Substitutions in a nanobody designed against bacterial CutA

Target, the divalent-cation tolerance protein CutA: MRFTLHAFVMTTQRSSPLLVLTTVAKKSDAASLARRLVSEKLAACVTTLPAAKSCYVWKNKLCSETEFLLVIKTLTRHFPRLEKRLREIHPYECPEILGLPASRVSRTYLAWLRQAID

Starting binder, a 125-residue nanobody: QVQLQESGGGLVQAGGSLRLSCAASGRTSSLARMGWFRQAPGKEREFVAAIIWIDDFTKYVDSVKGRFTISRDNSKNTVYLEMNSLKPEDTAVYYCGANDYLSGHRIRAESVDYWGQGTQVTVSS

In silico complex, binder last:
Amino acid sequence: MRFTLHAFVMTTQRSSPLLVLTTVAKKSDAASLARRLVSEKLAACVTTLPAAKSCYVWKNKLCSETEFLLVIKTLTRHFPRLEKRLREIHPYECPEILGLPASRVSRTYLAWLRQAID
Amino acid sequence: QVQLQESGGGLVQAGGSLRLSCAASGRTSSLARMGWFRQAPGKEREFVAAIIWIDDFTKYVDSVKGRFTISRDNSKNTVYLEMNSLKPEDTAVYYCGANDYLSGHRIRAESVDYWGQGTQVTVSS
């Protein structure tokens, strides 16, 4: 058996937990996204946080919006399909889709997470 | 800086098909997205379909998914909307719209940089 360090790290990380962040303006869109991602086994769980404030610049104008933040709990190997599916069903043209690897996870929670989306 | 010209509208019976075209000219190399919008009498102009220039990713409003297909011919700077299984509620003036930059929000008529003049689509019952 021969792995390069790069290839070994990539293979091991495929089953590691990943948090994916996205935002939407409407509560109904947040609920719809959460339901679809969980039912399609792209996420084990989606936690929705209300009353997020987003501040950004667009077309040289400072913008401020109130949004819902979705914390999508999934595995690293699911990210390509999750990203593609989010682009398809997300109401925004260029939505926030940020993956955050978990450096540590409790053993029993990881087992649940893997079971929930396998 | 960008001019858009629609064509292909007309009268069609319910269940029928039409193909709309939008030709872009001028400084088209900076465009990030082209798309179709529609305005029914007494209603606001609403998003129908878009194609994103960098990767040909397409987006549709839910009411037309599975019936309408947006595509492009990059060599001609032309975008097409193939409309199948047309319904009377699809009756509207259809506008081609384009942007220099993508939005971090829902695609909205108020954010469109360049508009065509529109083409009428009428679907009779």

The site on CutA comprised a loop from His90 to Cys94, the helical residues Asp29, Arg87 and Glu88, strands bearing Tyr56, Trp58, Glu65 and Glu67, and nearby loop residues including Lys26 and Lys59. Numbering is sequential along each chain and follows no antibody scheme. All structures and binding effects described here were computed, and none was measured. Each variant was built on the reference, meaning the best design up to that point.

The first variant combined Arg33Ser in CDR1 with His105Lys in CDR3. Arg33 had formed a salt bridge with target Glu93, while His105 had touched target Tyr56, Glu65 and Tyr92 and paired its backbone with that of Glu93. Predicted affinity improved, and this variant became the reference. Ser33 hydrogen-bonded to Glu93, and binder Ile52 now rested against the same glutamate. Lys105 kept the backbone bond, lay against target Trp58 and formed a salt bridge with Glu65. A lysine plausibly suited that acidic strand, although neither substitution was tested alone.

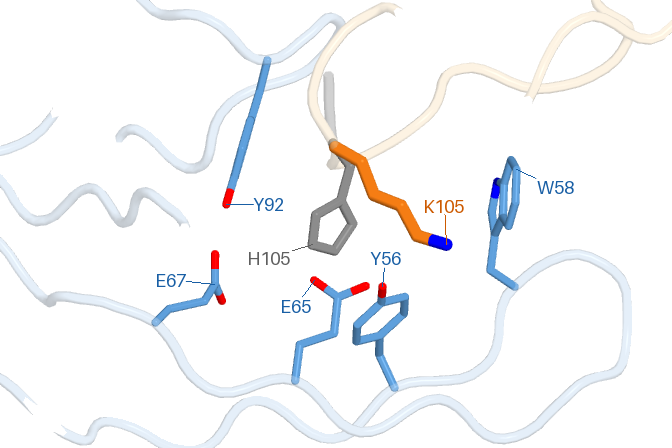
His105Lys, with the old side chain in gray, the new one in orange, and target Tyr56, Trp58, Glu65, Glu67 and Tyr92 in blue. The close-ups each come from a single predicted structure, whose polar contacts are dashed; the text goes by what most predictions agree on, which may be fewer bonds.

Arg106Pro and Asp113Gln changed two CDR3 charges. Arg106 had paired with target Asp29, touched Pro91 and sat near the like-charged Lys26, and Asp113 had paired with target Lys59. Following these substitutions, the binder was expected to bind far less tightly. Pro106 touched target Tyr92, and Gln113 made no lasting contact. Losing two salt bridges was the likely cost, and proline may also have strained the loop.

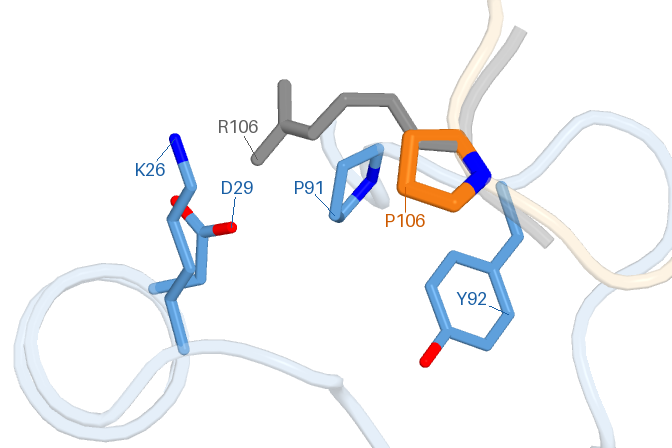
Arg106Pro beside target Lys26, Asp29, Pro91 and Tyr92.

Ser33Tyr replaced the serine hydrogen-bonded to target Glu93. In predicted binding, it made the design far inferior to the reference. The variant could not be placed reliably on CutA, so no contacts explained the result. Since the long but flexible arginine had fitted here, the difficulty may have been the rigid ring.

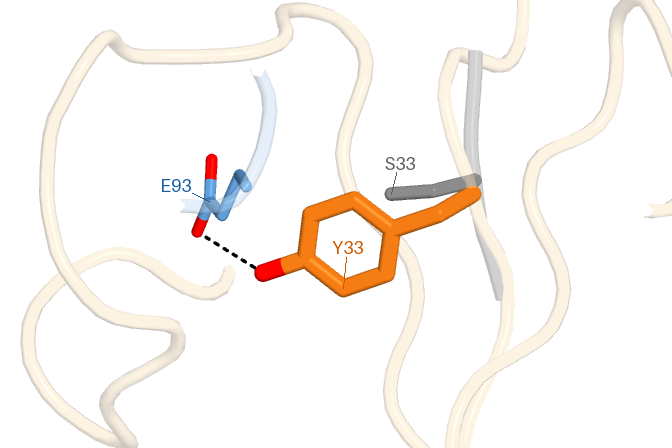
Ser33Tyr beside target Glu93.

Tyr101Asp and Asp113Arg altered two CDR3 residues that had met target Lys59, the first by packing and the second through a salt bridge. Modelled binding deteriorated. Asp101 touched target Trp58 and binder Lys105 reached target Tyr56, but Arg113 found no steady partner. As with glutamine at 113, the lost attraction to the target lysine probably contributed.

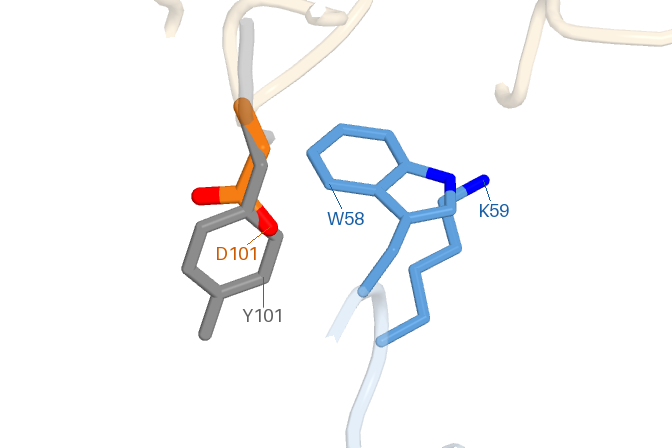
Tyr101Asp with target Trp58 and Lys59.

Asp55Gly and Phe57Leu lay in CDR2, where Asp55 had formed a salt bridge with target Arg87 and Phe57 had leaned on Arg87 and Glu88. The computed verdict was an equivalent binder, and the reference was retained. Leu57 kept both contacts, while Gly55 had none. Elsewhere, binder Lys105 gained target Tyr56 but lost its backbone bond to Glu93. Binder Arg106 left target Lys26 and Asp29, and framework Asp62 approached both, pairing with Lys26. That new salt bridge may have offset the losses.

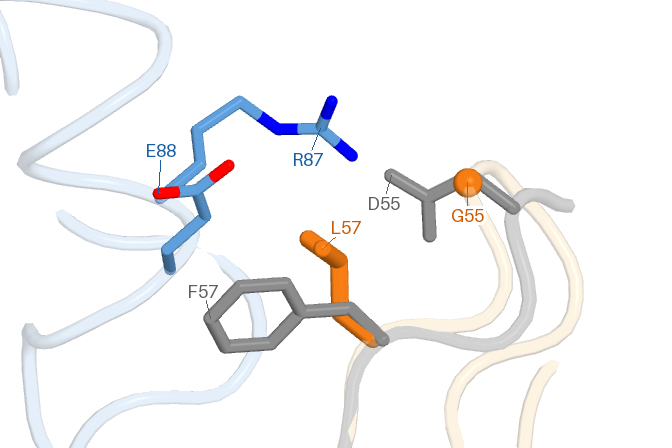
Phe57Leu and Asp55Gly near target Arg87 and Glu88, with the old binder laid onto the new pose.

Ser33His and Leu102Glu replaced the serine bonded to target Glu93 and a CDR3 leucine nestled against Glu93 and Cys94. Against the reference, the variant was predicted to be far worse. No dependable binding geometry emerged. A carboxylate beside Glu93 could have been repelled, and histidine again put a ring at binder position 33, but the two effects could not be separated.

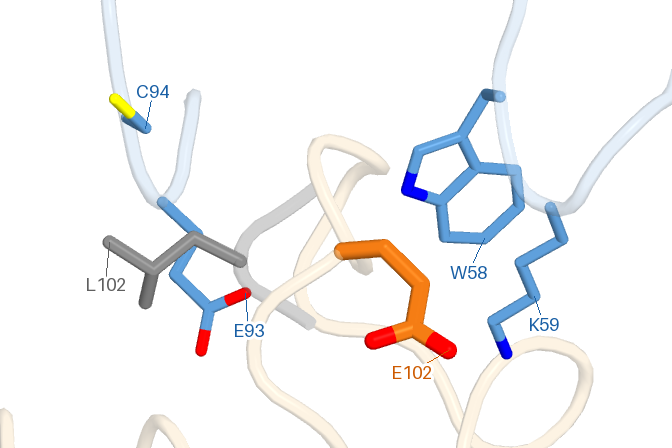
Leu102Glu, overlaid on the earlier design's pose, with target Trp58, Lys59, Glu93 and Cys94.

Asn99Tyr and Lys105Ile came together in CDR3. Asn99 had only grazed target Glu93, whereas Lys105 had engaged target Trp58, Glu65 and the Glu93 backbone. For this variant, predicted affinity declined sharply. The complex was too uncertain to assign contacts. Isoleucine could not supply the salt bridge, and tyrosine may have crowded the loop.

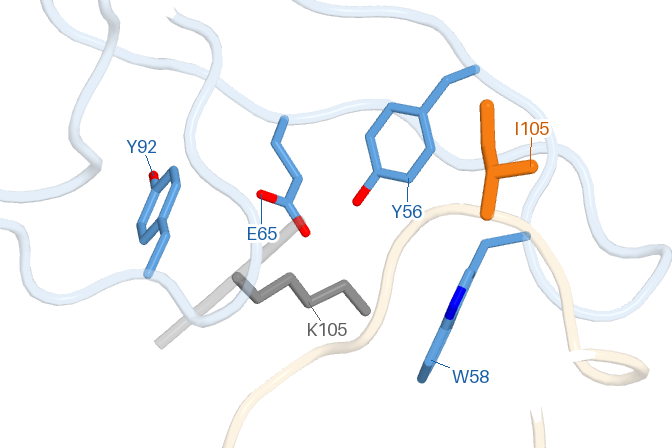
Lys105Ile, overlaid on the earlier design's pose, with target Tyr56, Trp58, Glu65 and Tyr92.

Asp55His and Ile107Asp changed the CDR2 partner of target Arg87 and a CDR3 residue resting on target Glu93. The resulting binder was expected to hold CutA much less tightly. Its position on the target was unresolved. Weakening an ion pair while placing an acid beside a glutamate was a plausible cause.

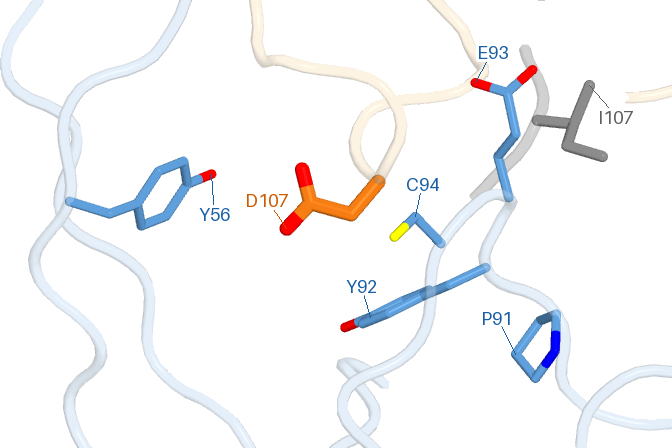
Ile107Asp, overlaid on the earlier design's pose, with target Tyr56 and Pro91 to Cys94.

Leu102Ile exchanged the leucine against target Glu93 and Cys94 for its isomer. This made the binder inferior to the reference in the prediction. Ile102 touched the same two residues, and binder Lys105 added target Tyr56, so the contacts did not explain the decline. Branching closer to the backbone may have fitted the loop less well.

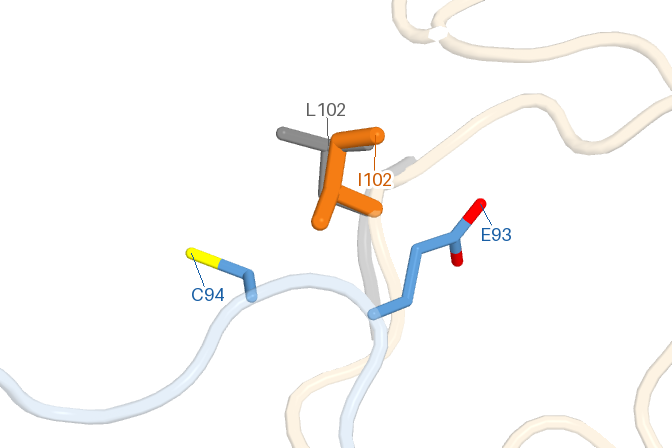
Leu102Ile against target Glu93 and Cys94.

Arg106Ile removed the arginine that lay by target Lys26 and Pro91 and paired with Asp29. Computed binding deteriorated. Ile106 settled against target Tyr92, as proline had, and binder Lys105 added packing with target Tyr56 and Glu65. These contacts apparently did not make up for the salt bridge.

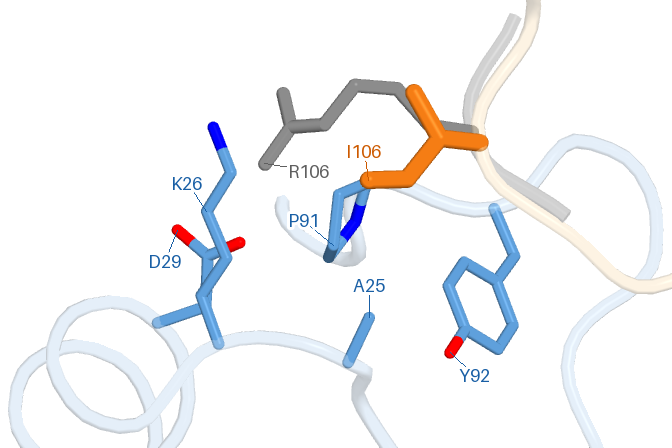
Arg106Ile among target Ala25, Lys26, Asp29, Pro91 and Tyr92.

Ser103Tyr and Gly104Trp enlarged adjacent CDR3 residues. Ser103 had touched target Trp58 and bonded through its backbone to Glu93 and Cys94, while Gly104 had just brushed target Tyr92 and Cys94. The predicted verdict was an impaired binder. Yet Tyr103 preserved the serine's contacts, Trp104 spread across target Ser54, Tyr56, Glu67, Tyr92 and Cys94, and binder Lys105 gained partners, including a salt bridge with target Glu67. The contacts did not account for the outcome, though the added bulk may have strained the loop.

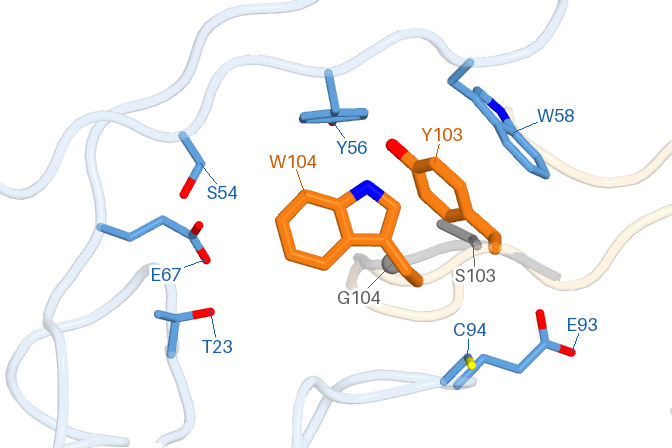
Gly104Trp and Ser103Tyr with target Thr23, Ser54, Tyr56, Trp58, Glu67, Glu93 and Cys94.

Trp53Leu and Phe57Val shrank two CDR2 aromatics. Trp53 had made no persistent contact, and Phe57 had lain against target Arg87 and Glu88. Compared with the reference, the variant was predicted to be better, and it was carried forward. Leu53 remained off the target, and Val57 only skimmed Arg87. Framework Asp62 replaced binder Arg106 beside target Lys26 and Asp29, and binder Lys105 traded its backbone bond with target Glu93 for packing on Tyr56. The same shifts had accompanied Asp55Gly and Phe57Leu without benefit, so the source of the gain remained unclear.

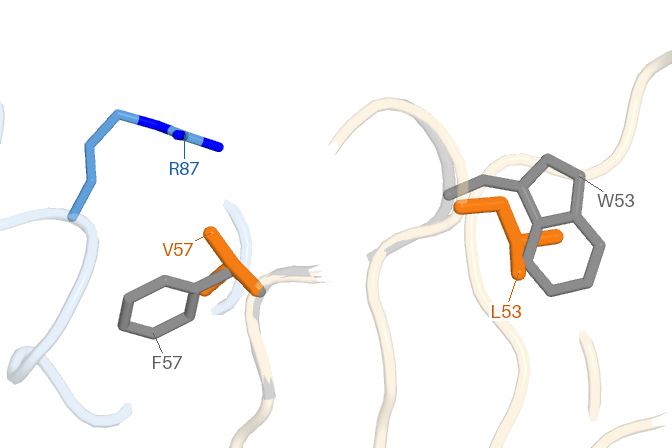
Phe57Val and Trp53Leu with target Arg87, the old binder laid onto the new pose.

Val112Tyr changed a CDR3 residue that had no regular contact with CutA. Predicted affinity improved, and the variant became the reference. Tyr112 both packed against target Glu93 and hydrogen-bonded to it, and binder Asn99 gained a hydrogen bond to target Lys59. The longer, hydroxyl-tipped side chain probably helped by spanning a gap that valine could not.

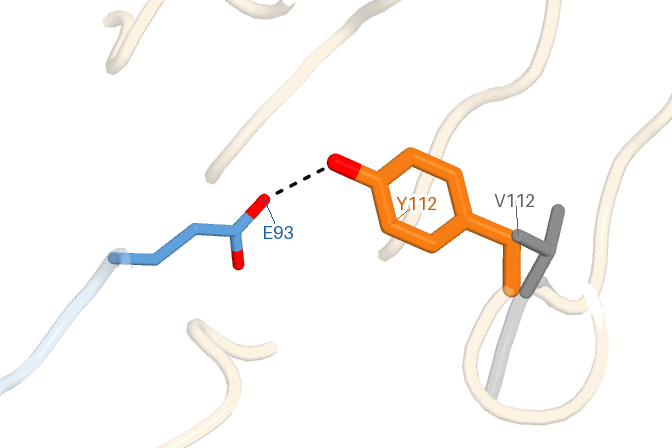
Val112Tyr beside target Glu93.

Ile107Thr put a smaller, more polar residue in place of the isoleucine lying on target Glu93. Following this substitution, the binder was expected to bind less tightly. Thr107 scarcely reached the glutamate, suggesting that the nonpolar bulk of isoleucine had provided useful packing.

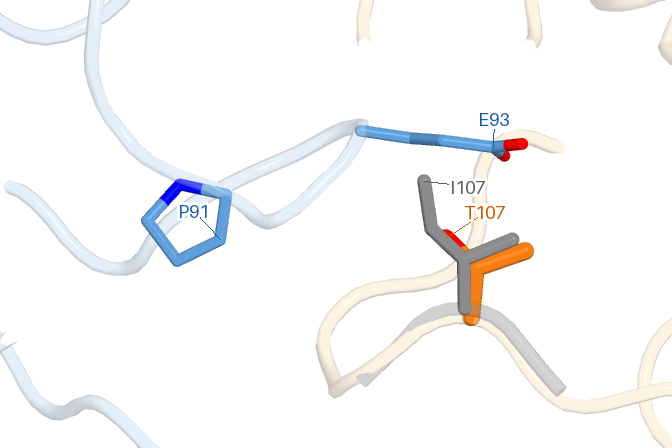
Ile107Thr with target Pro91 and Glu93.

Ser103Gly removed the side chain of the residue whose backbone bonded to target Glu93 and Cys94. In modelled binding, this left the design far inferior to the reference. Gly103 lost both bonds and made only glancing contacts, and binder Tyr112 stopped packing against Glu93. Because tyrosine at 103 had preserved those bonds, the flexibility of glycine was a likelier cause than the missing serine hydroxyl.

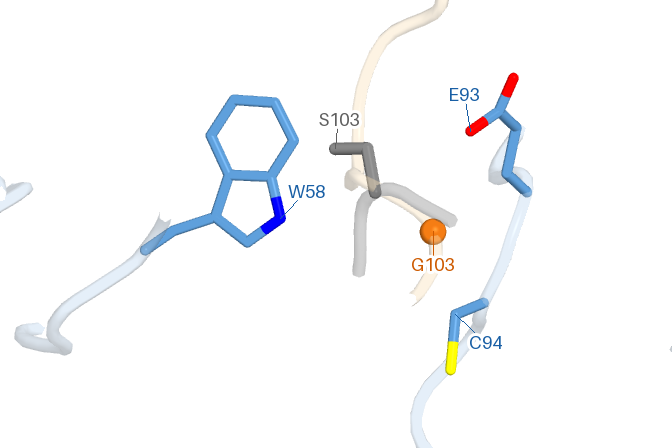
Ser103Gly with target Trp58, Glu93 and Cys94.

The best design carried Arg33Ser, Trp53Leu, Phe57Val, His105Lys and Val112Tyr. It was predicted to bind far better than the starting nanobody, with moderate confidence in the modelled interface.

Its sequence: QVQLQESGGGLVQAGGSLRLSCAASGRTSSLASMGWFRQAPGKEREFVAAIILIDDVTKYVDSVKGRFTISRDNSKNTVYLEMNSLKPEDTAVYYCGANDYLSGKRIRAESYDYWGQGTQVTVSS

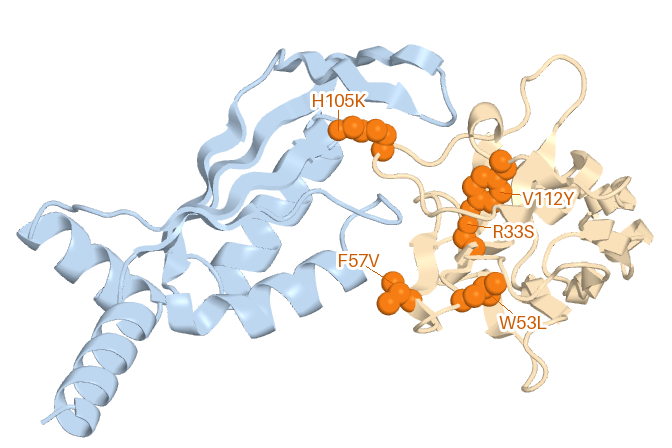
The whole final complex, with CutA in pale blue, the binder in pale orange and the side chains that differ from the start as orange spheres.

Overall, the predictions favored a binder that surrounded target Glu93 and bonded to the backbone of Cys94. On the binder, this meant hydrogen-bonding side chains at Ser33 and Tyr112, aliphatic packing from Ile52, Leu102 and Ile107, and a backbone held in place at Ser103 beside a small Gly104. Around that center they favored complementary charges, with binder Lys105 and Arg108 facing target Glu67 and Glu65, and binder Asp113 facing target Lys59. Arginine was preferred at binder position 106, although it was tested only while it still paired with target Asp29. CDR2 was more tolerant: the salt bridge from Asp55 to target Arg87 was dispensable in one variant, and smaller aliphatic residues at 53 and 57 were favored as a pair.

The predictions disfavored tyrosine at binder position 33, isoleucine at 102, glycine at 103 and threonine at 107. On the less direct evidence of paired substitutions, they also disfavored acids beside target Glu93, loss of the binder's charge pairing at 105 or 113, and large aromatics at 103 and 104 together, even though those added contacts.